Q: The target is a DUF4258 domain-containing protein from Cyanophyceae, paired with an 85-residue minibinder.

Target: MPEIIWTSYLRYRATQRGFDLDLIENILRFSSERYYDVETDRAIAVGKHGEQLVLIPYEQSDNTITPITIHATTRQQIRFRLKTGRLIPNV

Starting binder: MLKKIKEAIEKYIKKNKDFKLSEILFLMSIEERAEFFRKHFPEFKVEQSKEIKGIFYFEDEEGNREAFSSDELIDLVDMVAEKLQ

In silico complex, binder last:
């Protein structure tokens, strides 16, 4: 199981927005919805944080996952990013 | 700070009738988005993070400072516009 690297910035953002690190970890490990973001050159995991849909950019190495940030999003915004080629499905 | 930024976005959209603002911002570069927020929201000092691509810092008149990602701001604009329609 890869190690999650919790940066001070990600911890700050989670506290600031009321996101639970355990739920973020669950999304990072188990969500099947993954994208590549051509603007930022980052992998993306999308999942539910309670009733909210969240988007989590992260970096990955052999045995680590480092979430960079997190924010609430919508299905409309995900579809728009896919339609325009900003996000590419990532398996 | 999130509430202040939401209110500023709401005021801007209502004043300009710009219910498609999120799509306009999406077509901009990260740098162009930063300049947009600096120009149209002068009550905030807006700086781009030198360390994390796509992160903006907003500082209000009281000196409170908060980070927002560029994409977070776009999604927030869309959510506000949807609520107003």
């Amino acid at each position: 199981m890869p190690e999650i690297i919790w940066t001070s910035y990600l911890r700050y953002r989670a506290t600031q927005r009321g996101f639970d690190l355990d739920l973020i970890e669950n999304i990072l490990r188990f969500s099947s919805e993954r994208y590549y973001d051509v603007e930022t050159d980052r992998a993306i995991a999308v999942g539910k944080h309670g009733e909210q849909l969240v988007l989590i950019p992260y970096e990955q190495s052999d045995n680590t996952i480092t979430p960079i940030t997190i924010h609430a999003t919508t299905r409309q915004q995900i579809r728009f990013r896919l339609k325009t080629g900003r996000l590419i499905p990532n398996v | 700070m999130l509430k202040k930024i939401k209110e500023a976005i709401e005021k801007y959209i209502k004043k300009n009738k710009d219910f498609k603002l999120s799509e306009i911002l999406f077509l901009m570069s990260i740098e162009e988005r930063a300049e947009f927020f600096r120009k149209h929201f002068p009550e905030f000092k807006v700086e781009q993070s030198k360390e994390i691509k796509g992160i903006f810092y907003f500082e209000d008149e009281e000196g409170n400072r908060e980070a927002f990602s560029s994409d977070e701001l776009i999604d927030l604009v869309d959510m506000v516009a949807e609520k107003l329609q």

Where do they meet?

A: The target's site includes arginines R13, R17, R81 and R86, a loop from H71 to T74, and a helix bearing Q77 and F80. All structures and binding outcomes here are computed predictions, not measurements.

Q: What does M79->W do in the binder's helix 4?

A: M79 rests against target A72, T73 and T74. The substitution is predicted to weaken binding greatly. No reliable pose emerges, perhaps because tryptophan is too bulky for this loop.

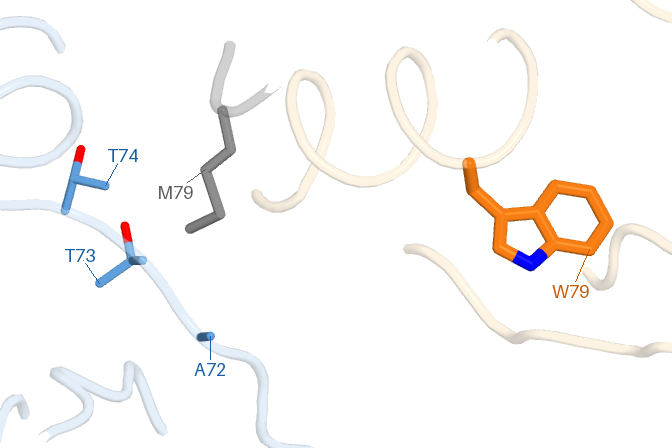
M79->W overlaid on the earlier pose, with the old side chain gray, the new one orange, and target A72, T73 and T74 blue. Only one of the repeated predictions is pictured each time, with dashes for its possible hydrogen bonds; the description keeps to bonds found in a majority of the models.

Q: And D71->Q, in the same helix?

A: D71 forms salt bridges with target R81 and R86, near the target's acidic D37 and E39. This variant is inferior by the score. Its placement is uncertain, but neutral glutamine cannot supply those bridges.

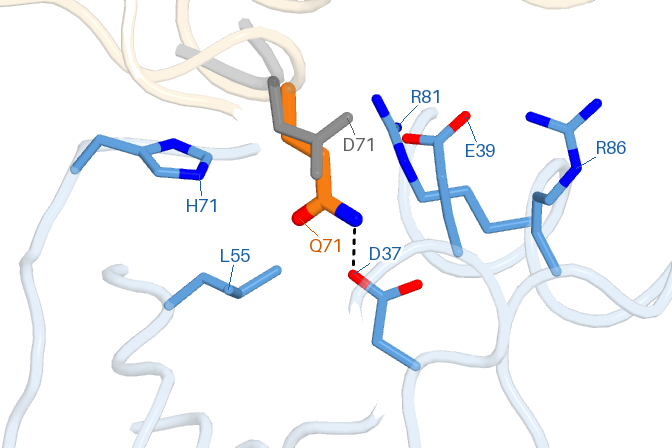
D71->Q among target D37, E39, R81 and R86.

Q: What about M79->F?

A: Replacing the methionine that lies along target A72 to T74 is predicted to diminish binding. The pose is unresolved; a rigid ring may fit less readily than a flexible chain.

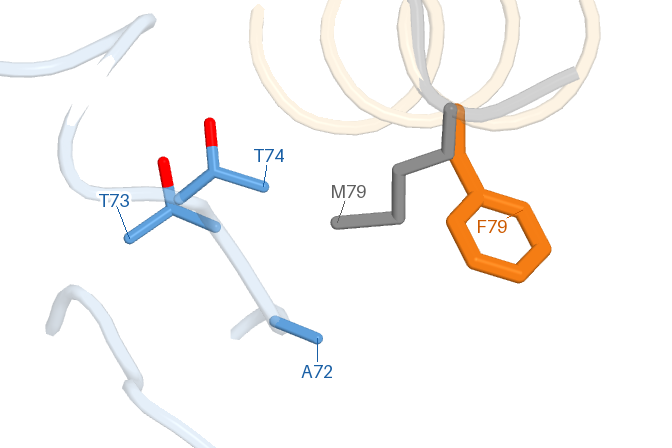
M79->F overlaid on the earlier pose beside target A72, T73 and T74.

Q: How does F68->Y fare in strand 3?

A: F68 leans on target R17. Predicted binding is essentially unchanged, so phenylalanine stays. Tyrosine keeps that contact, presumably through its similar ring, though binder D78 loses its hydrogen bond to target Q77.

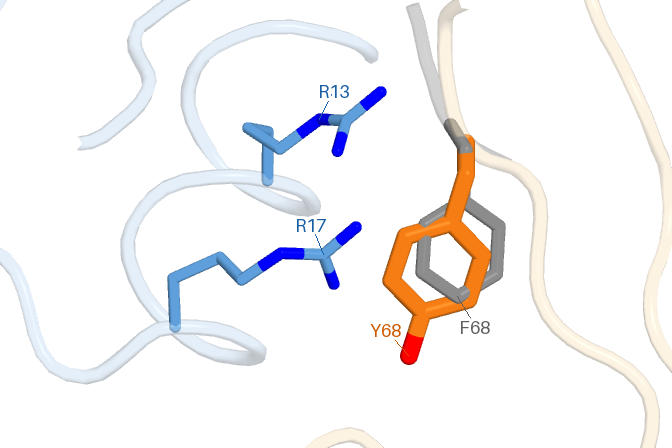
F68->Y beside target R13 and R17.

Q: And F26->L, in helix 2?

A: F26 touches target F80, R81, T84 and R86. Leucine is predicted to boost binding greatly, giving the best design so far. It keeps all those partners except T84, which binder L27 picks up. The smaller hydrophobic side chain may let the helices settle together.

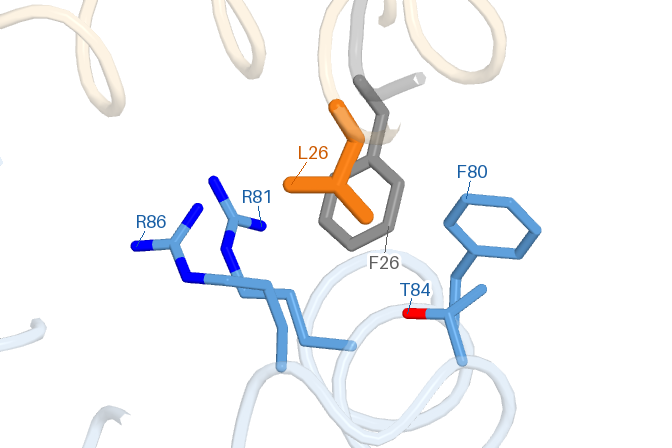
F26->L beside target F80, R81, T84 and R86.

Q: With L26 in place, what does F68->Y do?

A: The ring against target R17 again gains a hydroxyl. This time the variant is far inferior by the score and has no dependable pose. The contacts do not explain the difference.

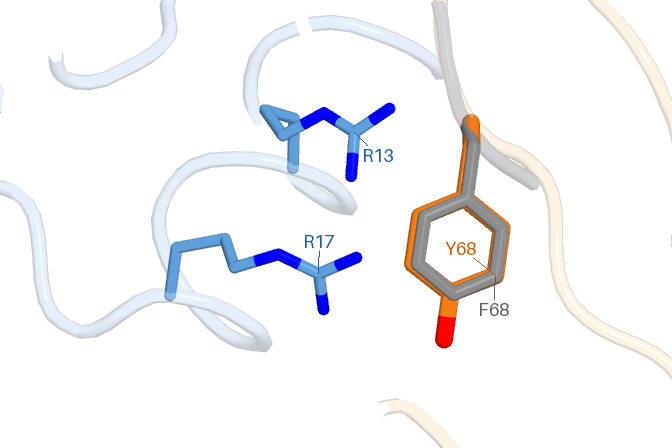
F68->Y overlaid on the earlier pose near target R13 and R17.

Q: What about S22->L/L26->E, both in helix 2?

A: S22 grazes target Q77, while L26 contacts target F80, R81 and R86. The pair is predicted to weaken binding sharply. Both new residues touch F80, and E26 bridges to both arginines, but binder E23 and L27 lose packing contacts and D75 loses its hydrogen bond to target H71. The new bridges may not repay these losses, though neither substitution is isolated.

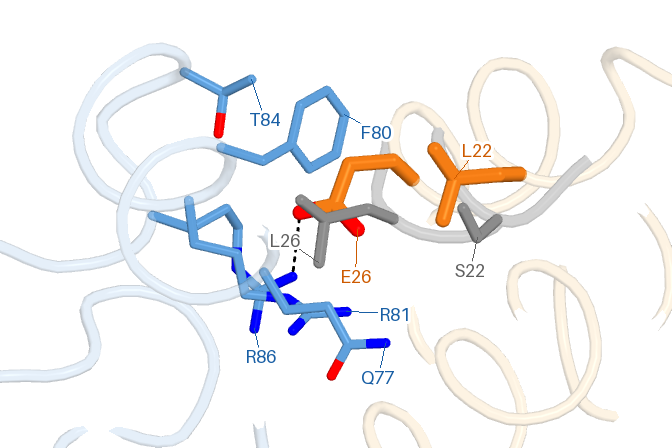
S22->L/L26->E near target Q77, F80, R81 and R86.

Q: And L26->E/I52->L?

A: L26 meets target F80, R81 and R86; I52, in a binder loop, meets target Y9. This variant is also far inferior by the score. L52 retains Y9 and E26 bridges to the arginines, but binder L27 leaves target T84 and binder D75 leaves target H71. The glutamate shared by both variants is the likely cause, since partly burying a charge is costly.

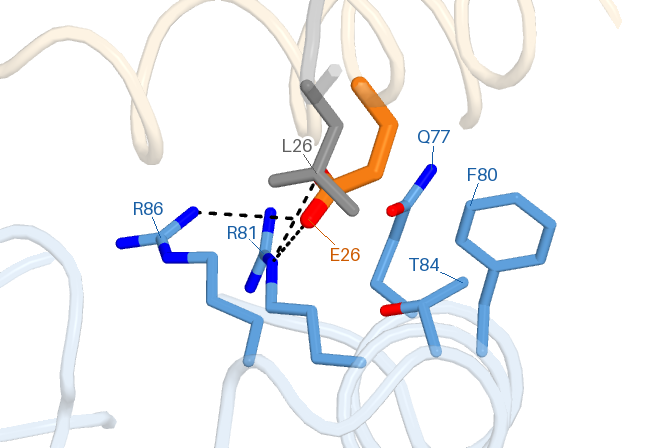
L26->E beside target F80, R81, T84 and R86.

Q: What does D78->S do in helix 4?

A: D78 touches and hydrogen-bonds to target Q77. Serine is predicted to strengthen binding and is carried forward. It makes the same contacts, so they leave the gain unexplained; a small neutral group may cost less to strip of water.

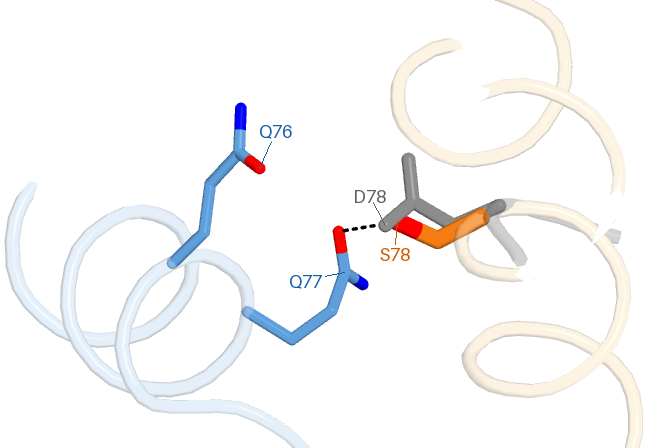
D78->S beside target Q76 and Q77.

Q: And D75->G, a turn away?

A: D75 hydrogen-bonds to target H71, T73 and Q77 and pairs with target R81. Glycine is predicted to diminish binding severely. No trustworthy pose remains, probably because glycine erases this network and can loosen the helix.

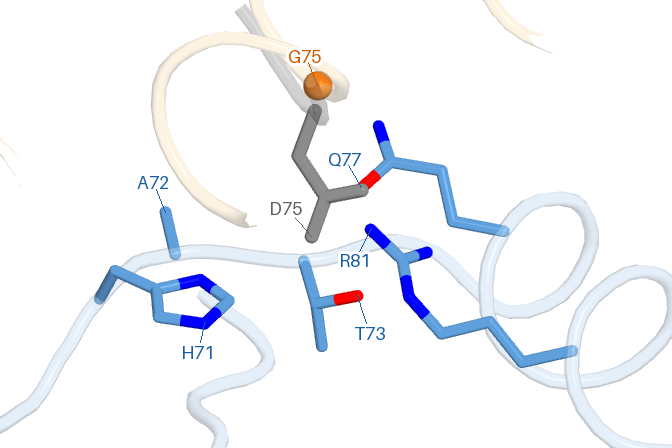
D75->G among target H71, T73, Q77 and R81.

Q: How does I30->Y fare in helix 3?

A: I30 sits against target E39. The variant is about level by the score and is not kept. Tyrosine hydrogen-bonds to E39, and binder L2 and S22 gain contacts. These may be offset as binder R33 loses its bridge to E39 and L26 and L27 lose some packing.

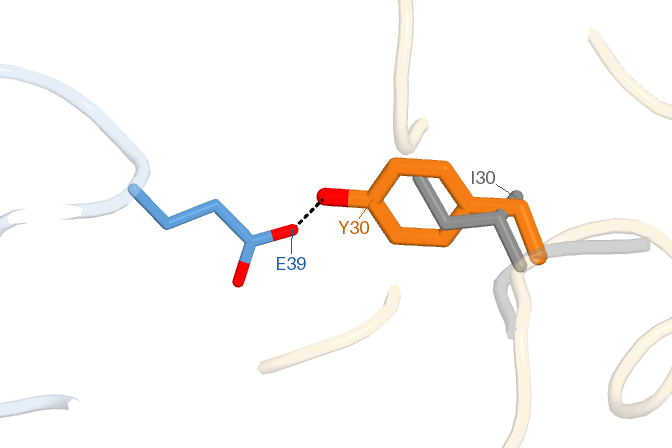
I30->Y near target E39, with the earlier binder overlaid on the new pose.

Q: What about F68->W?

A: F68 lies against target R17. Tryptophan is predicted to weaken binding. It still touches R17, so the larger ring finds no new partner, and the contacts offer no clear cause.

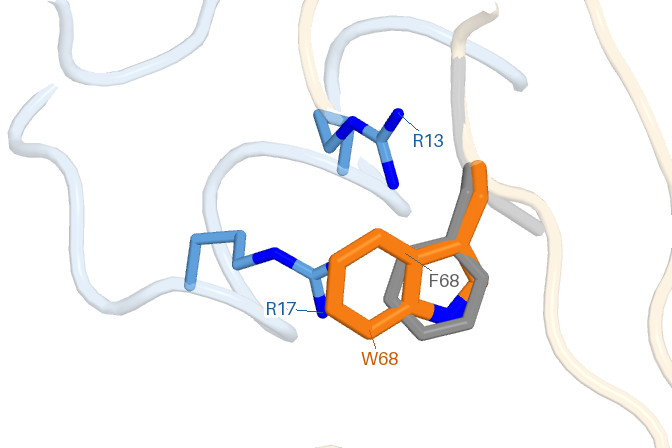
F68->W beside target R13 and R17.

Q: And D71->N?

A: D71 bridges to target R81 and R86 and has a backbone hydrogen bond with target H71. By the score, asparagine is far inferior. It hydrogen-bonds to target D37 and has a backbone bond with R81, but both bridges vanish amid other contact shifts. Taken with the glutamine variant, this suggests the negative charge matters.

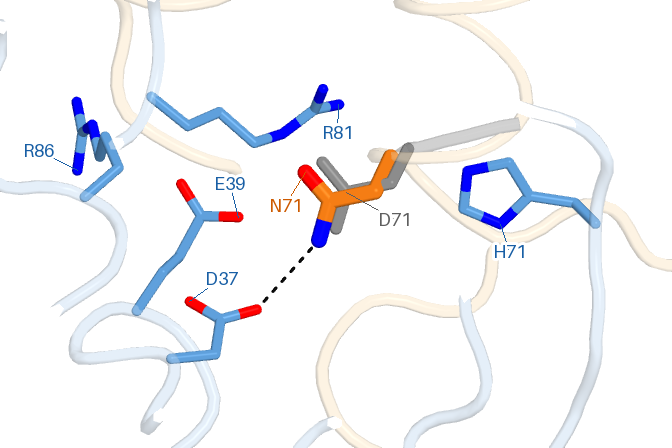
D71->N among target D37, H71, R81 and R86.

Q: What does neighboring E72->Q do?

A: E72 forms salt bridges with target R13 and R17 and touches target H71. The substitution is predicted to diminish binding greatly. The binder cannot be placed reliably, and since glutamine is similar in size, the missing charge is the likely reason.

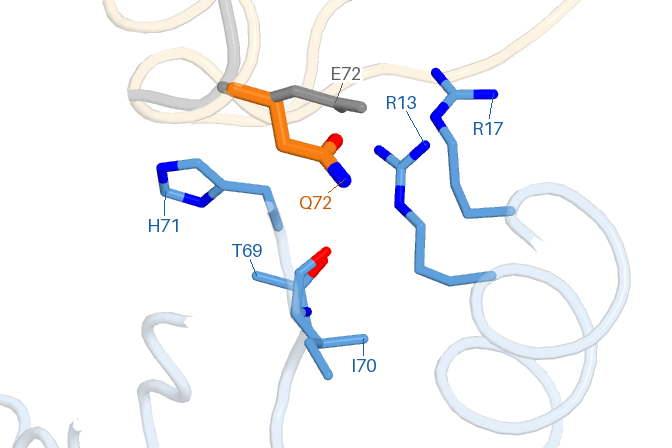
E72->Q overlaid on the earlier pose near target R13, R17 and H71.

Q: How about K53->G/F68->Y?

A: K53, in a binder loop, has backbone-mediated hydrogen bonds with target E39 and R42; F68 contacts target R17. The variant is superior by the score and becomes the best design so far. G53 has no lasting target contact and Y68 stays on R17. Binder S22 and E23 gain hydrogen bonds to target Q77 and Q76, while binder L26, L27 and I30 shed some packing. A freer loop might let the binder reseat, but neither substitution can be credited alone.

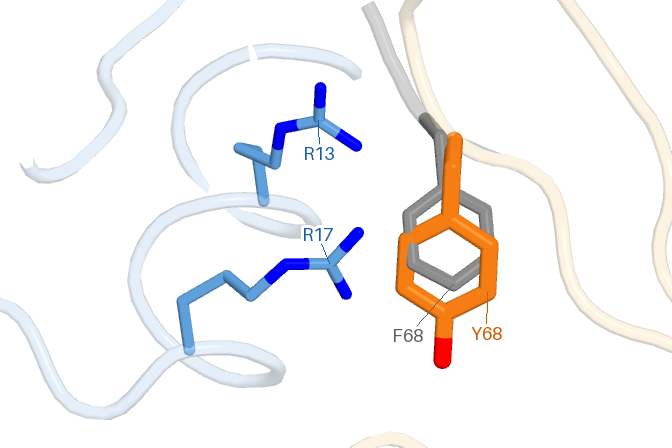
F68->Y with target R13 and R17.

Q: And I74->T, in helix 4?

A: I74 rests on target Q77. Predicted binding hardly moves, and isoleucine stays. Threonine only brushes Q77, and binder D71 loses its bridge to target R81. Other shifts, including a hydrogen bond from binder D75 to Q77, may compensate.

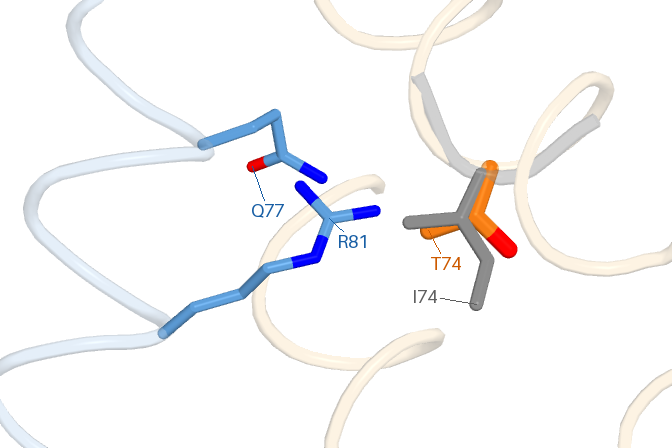
I74->T near target Q77 and R81.

Q: What about L27->Y/E66->L?

A: L27, in helix 2, contacts target F80; E66, in strand 3, skims target Q16. Together the substitutions are predicted to weaken binding greatly. Y27 reaches target F80 and T84, L66 grazes target Q16 and R17, and binder Y68 comes off R17. That loss may contribute, but the two effects cannot be separated.

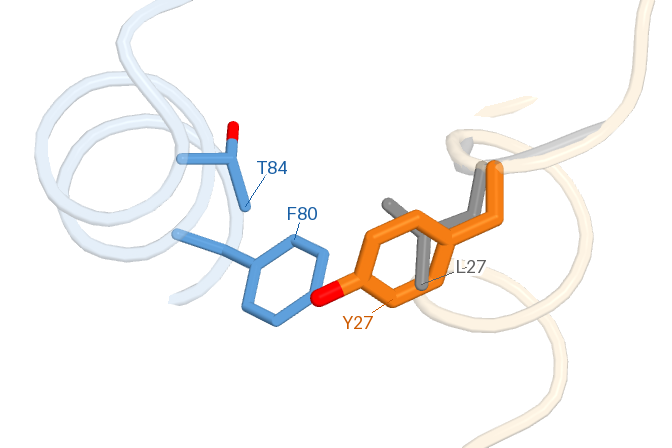
L27->Y beside target F80 and T84.

Q: And E23->M, in helix 2?

A: E23 hydrogen-bonds to target Q76 and lies against target F80. Methionine is far inferior by the score. It keeps F80 but loses Q76, and binder S22 and I74 leave target Q77. Despite contacts gained elsewhere, this suggests glutamate helps position helix 2.

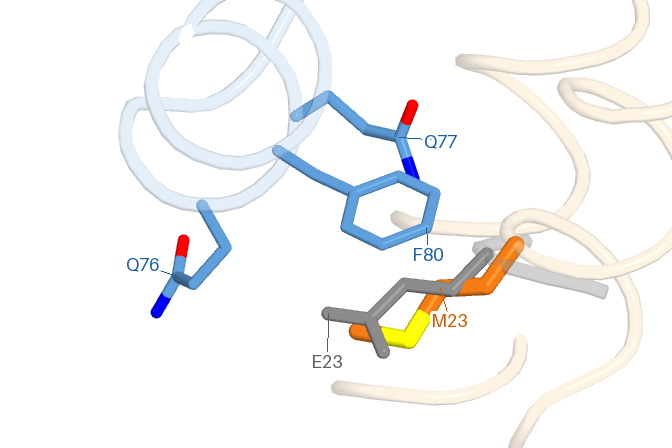
E23->M near target Q76, Q77 and F80.

Q: Which design is best overall?

A: The one carrying F26->L/K53->G/F68->Y/D78->S, which is predicted to bind far more strongly than the start, with a confidently modelled interface.

Its sequence: MLKKIKEAIEKYIKKNKDFKLSEILLLMSIEERAEFFRKHFPEFKVEQSKEIGGIFYFEDEEGNREAYSSDELIDLVSMVAEKLQ

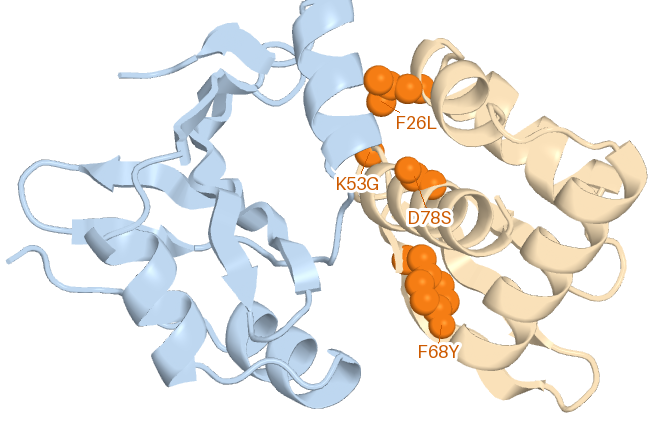
The final complex, with the target pale blue, the binder pale orange, and side chains that differ from the start as orange spheres.

Q: What does this target want from a binder?

A: The predictions favor an acidic face on helix 4: D71 for target R81 and R86, E72 for target R13 and R17, and D75 for target H71, T73 and R81. Farther along, they favor small, polar S78 and flexible M79 by the target's loop. On binder helix 2, L26 and L27 provide hydrophobic cover for target F80, while E23 reaches target Q76. Binder position 68 suits a single aromatic ring against target R17, with tyrosine favored only in the design that also has G53 and S78.

They argue against removing those three helix 4 charges, or giving the binder an aromatic at 79, tryptophan at 68, methionine at 23 or, probably, glutamate at 26.